User: The target is a DUF3168 domain-containing protein.

Target sequence: MNVAERALQLKNKVFEALETDPALLLLADPANIFELAVPIGIKSKPAYIVVQELDYRTTKWADGKPIKDSAVYQIDVYNDSSCDQILAAVIGVMNRMDFQTGILINDFLKDEGLIRKGRRFEANILI

Starting binder: SYPALIEVVRRVAEAAEPSPEKDRLMAEFRRVVRENPGGSPGAEEALHSLARQLKNLYAEQLAAQ

The two are predicted to dock like this:
């Protein structure tokens, strides 16, 4: 399994964890969890969750074989009111997957009337 | 879990409008579930792919409006 296939495997696990988490299911529709961006012209109501794989690379080898990868993700919540409970649930999911929570991203999208709040997440994956 | 992932695919499918491409994706979904009643790593991978393709189809339909 090459590095790209391992990265896809992790992404599938991240999406499944977010889409099936009981706390998140109370707060957001799994159909509103997107890769890269909220679709232009979206008709469903917020909240939206956007998952971005920012980096995936091998960081350690033994006998020329990969033994450790590093992953960096960013997950943003967009909502017409507070993002705080939703982001807390997202952090819970990612921490249970052994991601460490990193830098906070906080923004107000005046043109859309949306609050954006997100976090970066980093994990080491043993192969 | 496998049942929860099946429900995710159904939920995501509700967002997309009827189309020949949706019919093809839903036929594949029904085939995967029928052939894998207890699940498998391959079946789960296929369901992840289907959910992603259905979300992409929805995004494409929105862009065309």
């Amino acid at each position: 399994m090459n590095v790209a296939e391992r990265a896809l495997q992790l992404k599938n696990k991240v999406f499944e964890a977010l889409e099936t988490d009981p706390a998140l299911l109370l707060l957001a529709d799994p159909a509103n969890i997107f890769e890269l961006a909220v679709p232009i012209g979206i008709k469903s109501k917020p909240a939206y969750i956007v998952v971005q794989e920012l980096d995936y690379r091998t960081t350690k080898w033994a006998d020329g074989k990969p033994i450790k990868d590093s992953a960096v993700y960013q997950i943003d919540v967009y909502n017409d009111s507070s993002c705080d409970q939703i982001l807390a649930a997202v952090i819970g999911v990612m921490n249970r997957m052994d991601f460490q929570t990193g830098i906070l991203i906080n923004d107000f999208l005046k043109d859309e009337g949306l609050i954006r709040k997100g976090r970066r997440f980093e994990a080491n994956i043993l192969i | 879990s496998y049942p929860a992932l099946i429900e995710v695919v159904r939920r995501v499918a509700e967002a997309a409008e009827p189309s020949p491409e949706k019919d093809r994706l839903m036929a594949e979904f029904r085939r995967v579930v029928r052939e894998n009643p207890g699940g498998s790593p391959g079946a789960e991978e296929a369901l992840h792919s289907l959910a992603r393709q259905l979300k992409n189809l929805y995004a494409e339909q929105l862009a065309a409006q």

Reply: All structures and binding effects here come from computation, not measurement.

User: Binder Ser1 hydrogen-bonds through its backbone to target Glu16, and Val12 in helix 1 grazes target Ala31. Does S1N+V12Q give better predicted affinity than the starting parent has?

Reply: No, poorer predicted affinity, so the parent stays. The mutant has no reliable bound pose, and neither swap can be blamed alone.

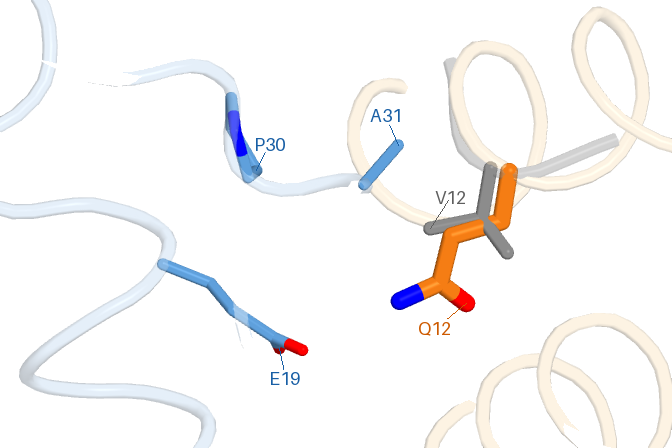
V12Q is overlaid on the parent's pose, with the old side chain gray, the new one orange, and target Glu19, Pro30 and Ala31 blue. Throughout, dashed lines are the polar contacts of just the one model drawn; only those that persist from model to model count as bonds in the text.

User: In binder helix 3, Lys55 forms a salt bridge with target Glu19 and hydrogen-bonds to the target backbone at Pro30 and Ile33. Binder Ala63 brushes target Ile40. Can I order K55Y+A63V without expecting to lose binding?

Reply: No, binding is predicted to drop. The pose is uncertain, but tyrosine lacks the charge for that salt bridge, which may contribute.

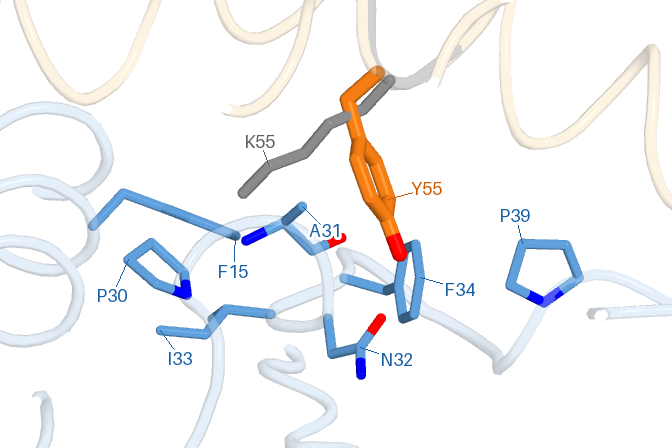
K55Y is overlaid on the parent's pose near target Pro30 and Ile33.

User: K55I+A59M replaces that same lysine and binder Ala59, which rests against target Pro39. Is this mutant predicted to enhance binding?

Reply: No, it reduces modelled binding, and no clear pose emerges. Isoleucine cannot make lysine's polar contacts, though crowding by methionine could also matter.

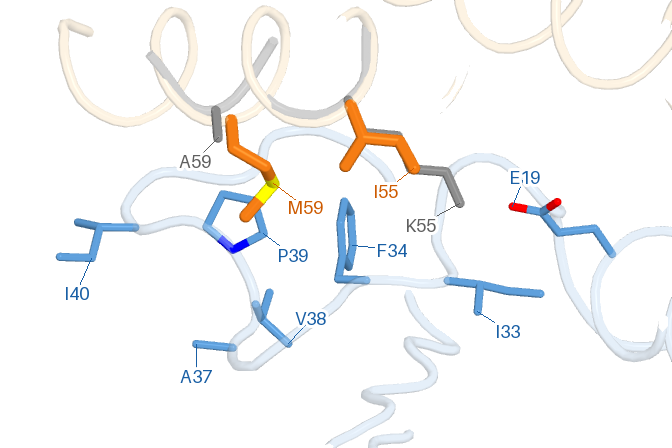
K55I+A59M is overlaid on the parent's pose near target Glu19, Ile33 and Pro39.

User: In binder helix 3, Arg52 hydrogen-bonds to target Asn12, and Leu62 lies against target Gly41, Ile42 and Lys43. Is R52I+L62F expected to bind worse?

Reply: Yes, worse in the prediction, with no dependable pose. Losing the hydrogen bond or accommodating a bulky ring could be responsible.

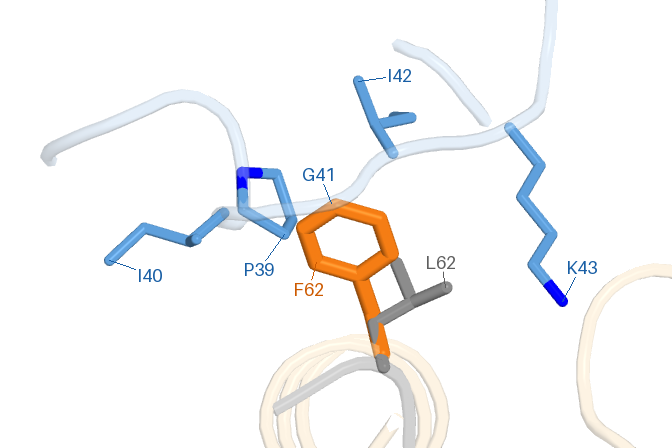
L62F is overlaid on the parent's pose near target Gly41, Ile42 and Lys43.

User: A4R+L62E changes that leucine and binder Ala4, which meets target Thr20 from helix 1. Does it give better predicted affinity than the parent has?

Reply: No, poorer computed affinity. Its placement is unresolved, but both swaps put charges where nonpolar side chains packed, which may be costly.

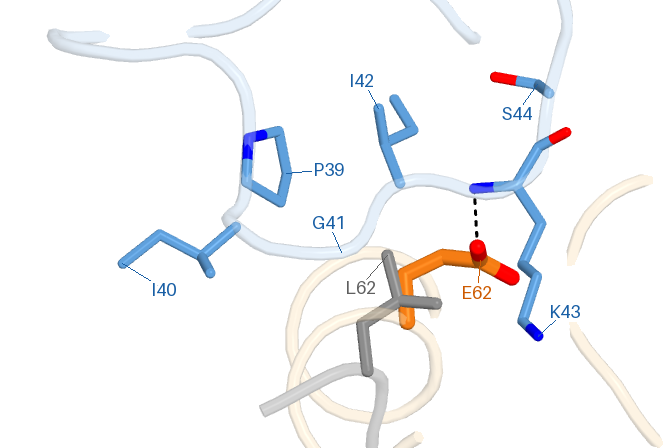
L62E is shown with target Gly41, Ile42 and Lys43.

User: Binder Ala51 in helix 3 makes no consistent target contact. Can I order A51I without expecting weaker binding?

Reply: Yes, binding is predicted to improve, and this becomes the parent. Ile51 lightly touches target Glu19, and binder Leu5 now packs against target Glu16. The larger hydrophobic side chain may help settle the helices against the target.

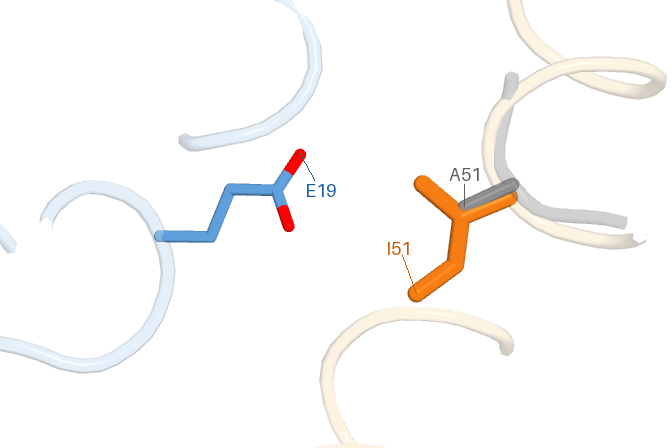
A51I is shown with target Glu19.

User: Is I51Y, replacing the isoleucine that grazes target Glu19, predicted to enhance binding?

Reply: No, it greatly reduces predicted binding. No trustworthy pose emerges; perhaps the space accommodates isoleucine but not a large aromatic ring.

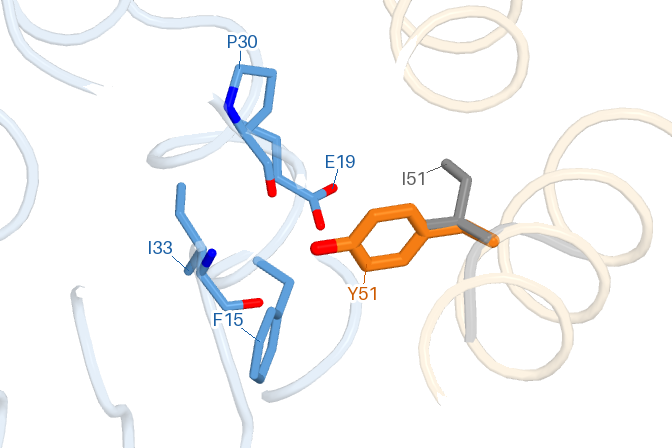
I51Y is overlaid on the parent's pose near target Phe15 and Glu19.

User: Binder Tyr58 in helix 3 skims target Ile42 and Ser44. Is Y58L expected to bind worse?

Reply: Yes, it is computed to bind worse. The pose is uncertain, but this position may prefer a side chain able to hydrogen-bond.

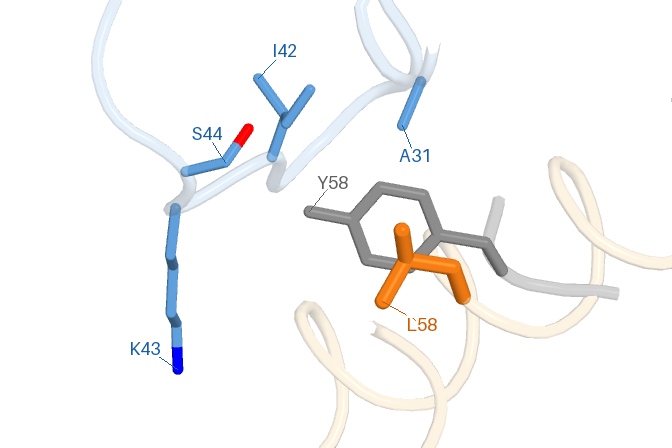
Y58L is shown with target Ile42 and Ser44.

User: Binder Ile51 brushes target Glu19, while binder Lys55 pairs with it and bonds to the target backbone. Does I51R+K55R give better predicted affinity than the parent has?

Reply: No, far poorer predicted affinity, without a reliable pose. Although their charge complements the glutamate, neighbouring arginines may crowd and repel each other.

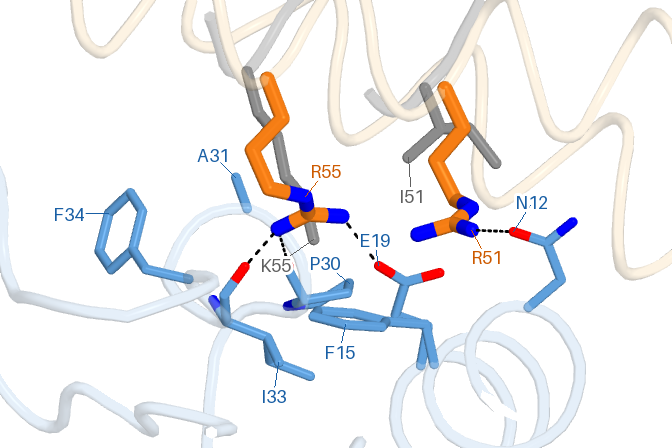
I51R+K55R is shown with target Glu19, Pro30 and Ile33.

User: Can I order Y58R, replacing the tyrosine that skims target Ile42 and Ser44, without expecting to lose binding?

Reply: Yes, predicted binding improves greatly, making this the parent. Arg58 hydrogen-bonds to target Asn32, Ser44 and the backbone of Ala31, while binder Lys55 gains packing against target Ala31. Arginine's reach and hydrogen-bond donors probably let it bridge these target loops.

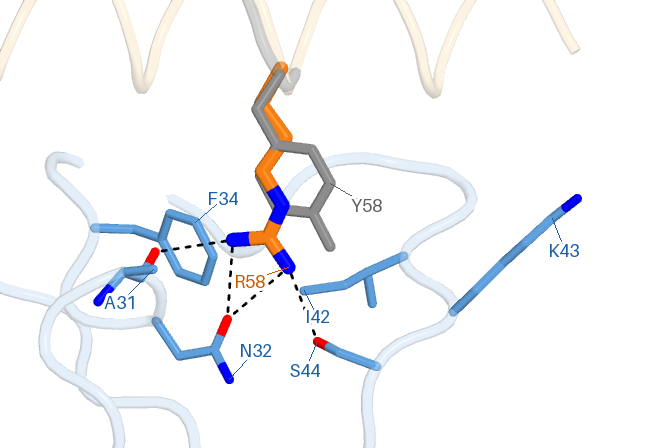
Y58R is shown with target Ala31, Asn32 and Ser44.

User: Binder Lys55 now contacts target Glu19, Pro30, Ala31 and Ile33. Is K55Y alone predicted to enhance binding?

Reply: No, it sharply reduces modelled binding and leaves no convincing pose. This swap isolates the lysine, suggesting that a neutral ring cannot replace its charged tip between the glutamate and the target backbone.

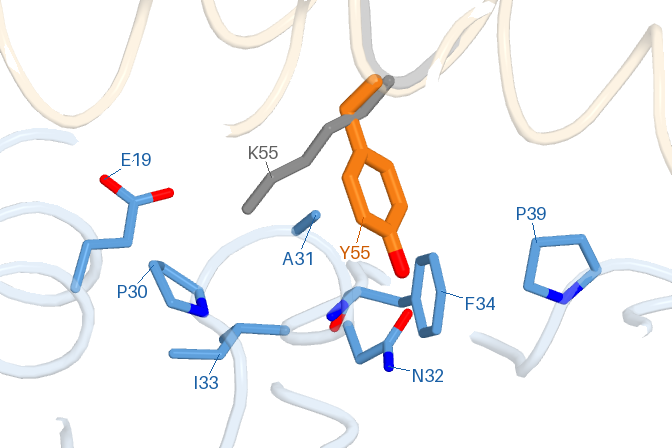
K55Y is overlaid on the parent's pose near target Glu19, Pro30 and Ile33.

User: K55R+L62T changes that lysine and binder Leu62, now resting against target Gly41 and Ile42. Is it expected to bind worse?

Reply: Yes, far worse in the prediction. Arg55 keeps the polar contacts, but it and binder Val12 lose packing against target Ala31. Thr62 trades target Ile42 for Pro39. Despite some new contacts elsewhere, poorer fit from either swap may explain the drop.

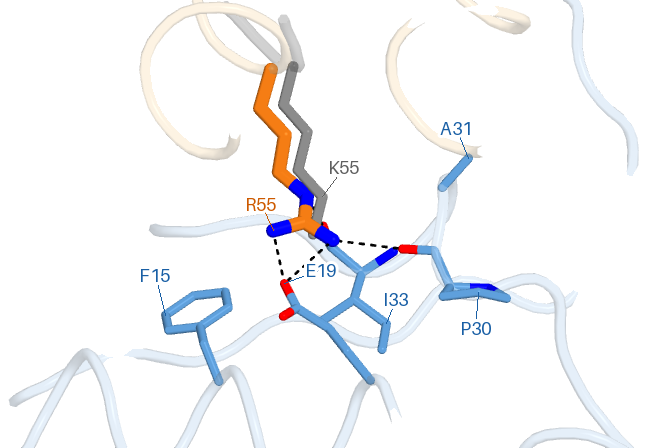
K55R is shown with target Glu19, Pro30, Ala31 and Ile33.

User: Binder Ile6 in helix 1 and Arg34 in helix 2 make no lasting target contacts. Does I6R+R34A give better predicted affinity than the parent has?

Reply: Yes, better predicted affinity, so both swaps join the parent. Neither new residue engages the target, and binder Glu44 now sits near the similarly charged target Glu16. The contacts don't explain this gain.

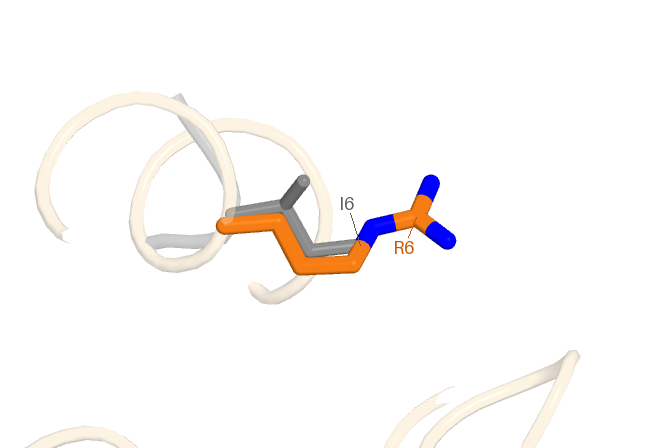
I6R is shown with no target residue close enough to draw.

User: Binder Arg11 in helix 1 forms a salt bridge with target Asp29 and touches Pro30. Binder His48 in helix 3 packs against target Asn12 and Glu16, hydrogen-bonding to the latter. Can I order R11V+H48N without expecting weaker binding?

Reply: No, binding is expected to drop. Contacts with target Pro30 and Glu16 persist, but the salt bridge and the packing against Asn12 disappear. Binder Ser1 also loses its hydrogen bond, and binder Leu62 leaves target Gly41. Any of these losses could contribute.

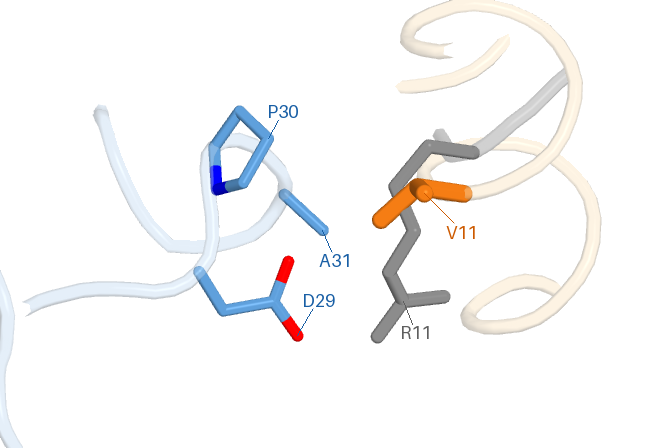
R11V is shown with target Asp29 and Pro30.

User: Binder Glu7 in helix 1 has no regular target contact, whereas Arg58 bonds to target Ala31, Asn32 and Ser44. Is E7A+R58Y predicted to enhance binding?

Reply: No, it greatly reduces computed binding. Tyr58 hydrogen-bonds only to target Ser44. Given the result for Y58R alone, losing the bridge between loops is the likely cause, though E7A may contribute.

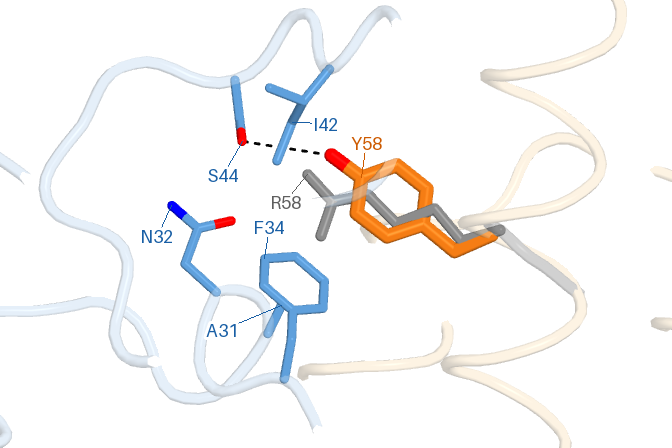
R58Y is shown with target Ala31, Asn32 and Ser44.

User: Binder Val8 in helix 1 sits against target Glu19. Is V8N expected to bind worse?

Reply: Yes, it is predicted to bind far worse, with no settled pose. Polar asparagine may pack poorly against the glutamate's carbon chain, and may also destabilize the helix.

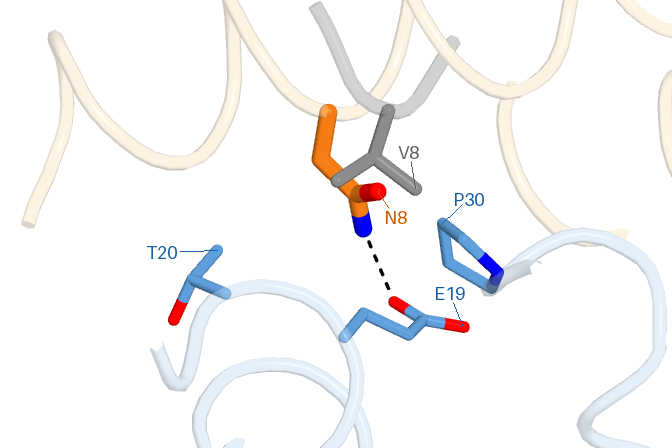
V8N is shown with target Glu19, Thr20 and Pro30.

User: Binder Arg52 still hydrogen-bonds to target Asn12. Does R52H give better predicted affinity than the parent has?

Reply: No, much poorer modelled affinity. His52 only grazes target Glu35 and is probably too short to keep the hydrogen bond.

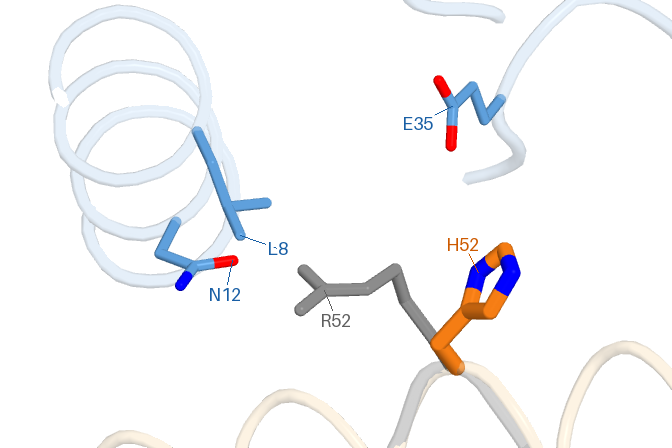
R52H is shown with target Asn12 and Glu35.

User: Can I order R52Q, replacing the same partner of target Asn12, without expecting to lose binding?

Reply: No, predicted binding drops steeply. Gln52 merely brushes target Phe15 and Glu19. Binder Arg58 gains a salt bridge with target Asp29, but helix 1 loses packing against target Thr20 and Pro30. Polarity without arginine's reach or charge seems insufficient here.

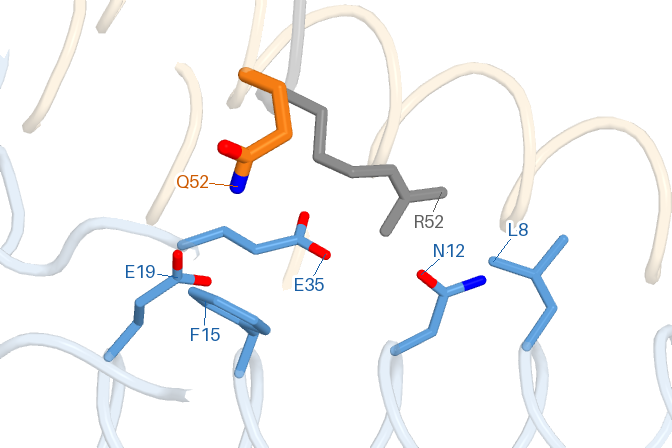
R52Q is shown with target Asn12, Phe15 and Glu19.

User: Which design is best overall?

Reply: The parent carrying I6R+R34A+A51I+Y58R is predicted to bind far better than the start, with a confidently modelled interface.

Its sequence: SYPALREVVRRVAEAAEPSPEKDRLMAEFRRVVAENPGGSPGAEEALHSLIRQLKNLRAEQLAAQ

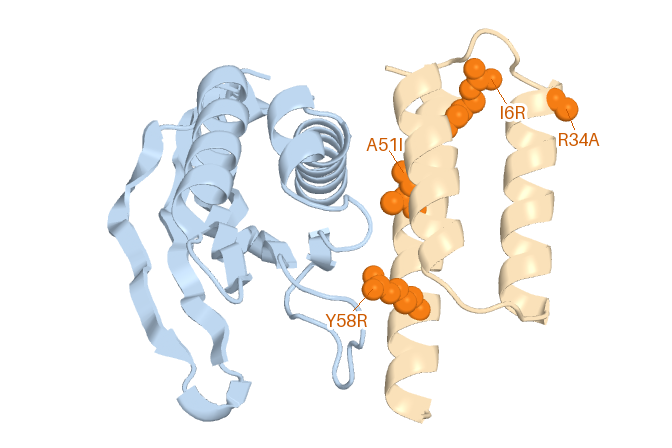
The whole complex shows the target in pale blue and the binder in pale orange, with the I6R+R34A+A51I+Y58R side chains as orange spheres.

User: What does this target want from a binder?

Reply: The predictions favor long, positively charged hydrogen-bond donors along binder helix 3: Arg52 for target Asn12, Lys55 for target Glu19 and the nearby backbone, and Arg58 for target Ala31, Asn32 and Ser44. Beside target Glu19, they favor branched hydrophobic side chains, binder Val8 and Ile51.

With evidence only from paired swaps, they also favor keeping binder Arg11 opposite target Asp29, His48 against target Glu16, and nonpolar Leu62 against the target loop around Ile42. Binder Arg6 and Ala34 help as a pair, for unclear reasons.

In the binder, the predictions argue against tyrosine at 51 or 55, asparagine at 8, and shorter or uncharged replacements for the arginines at 52 and 58.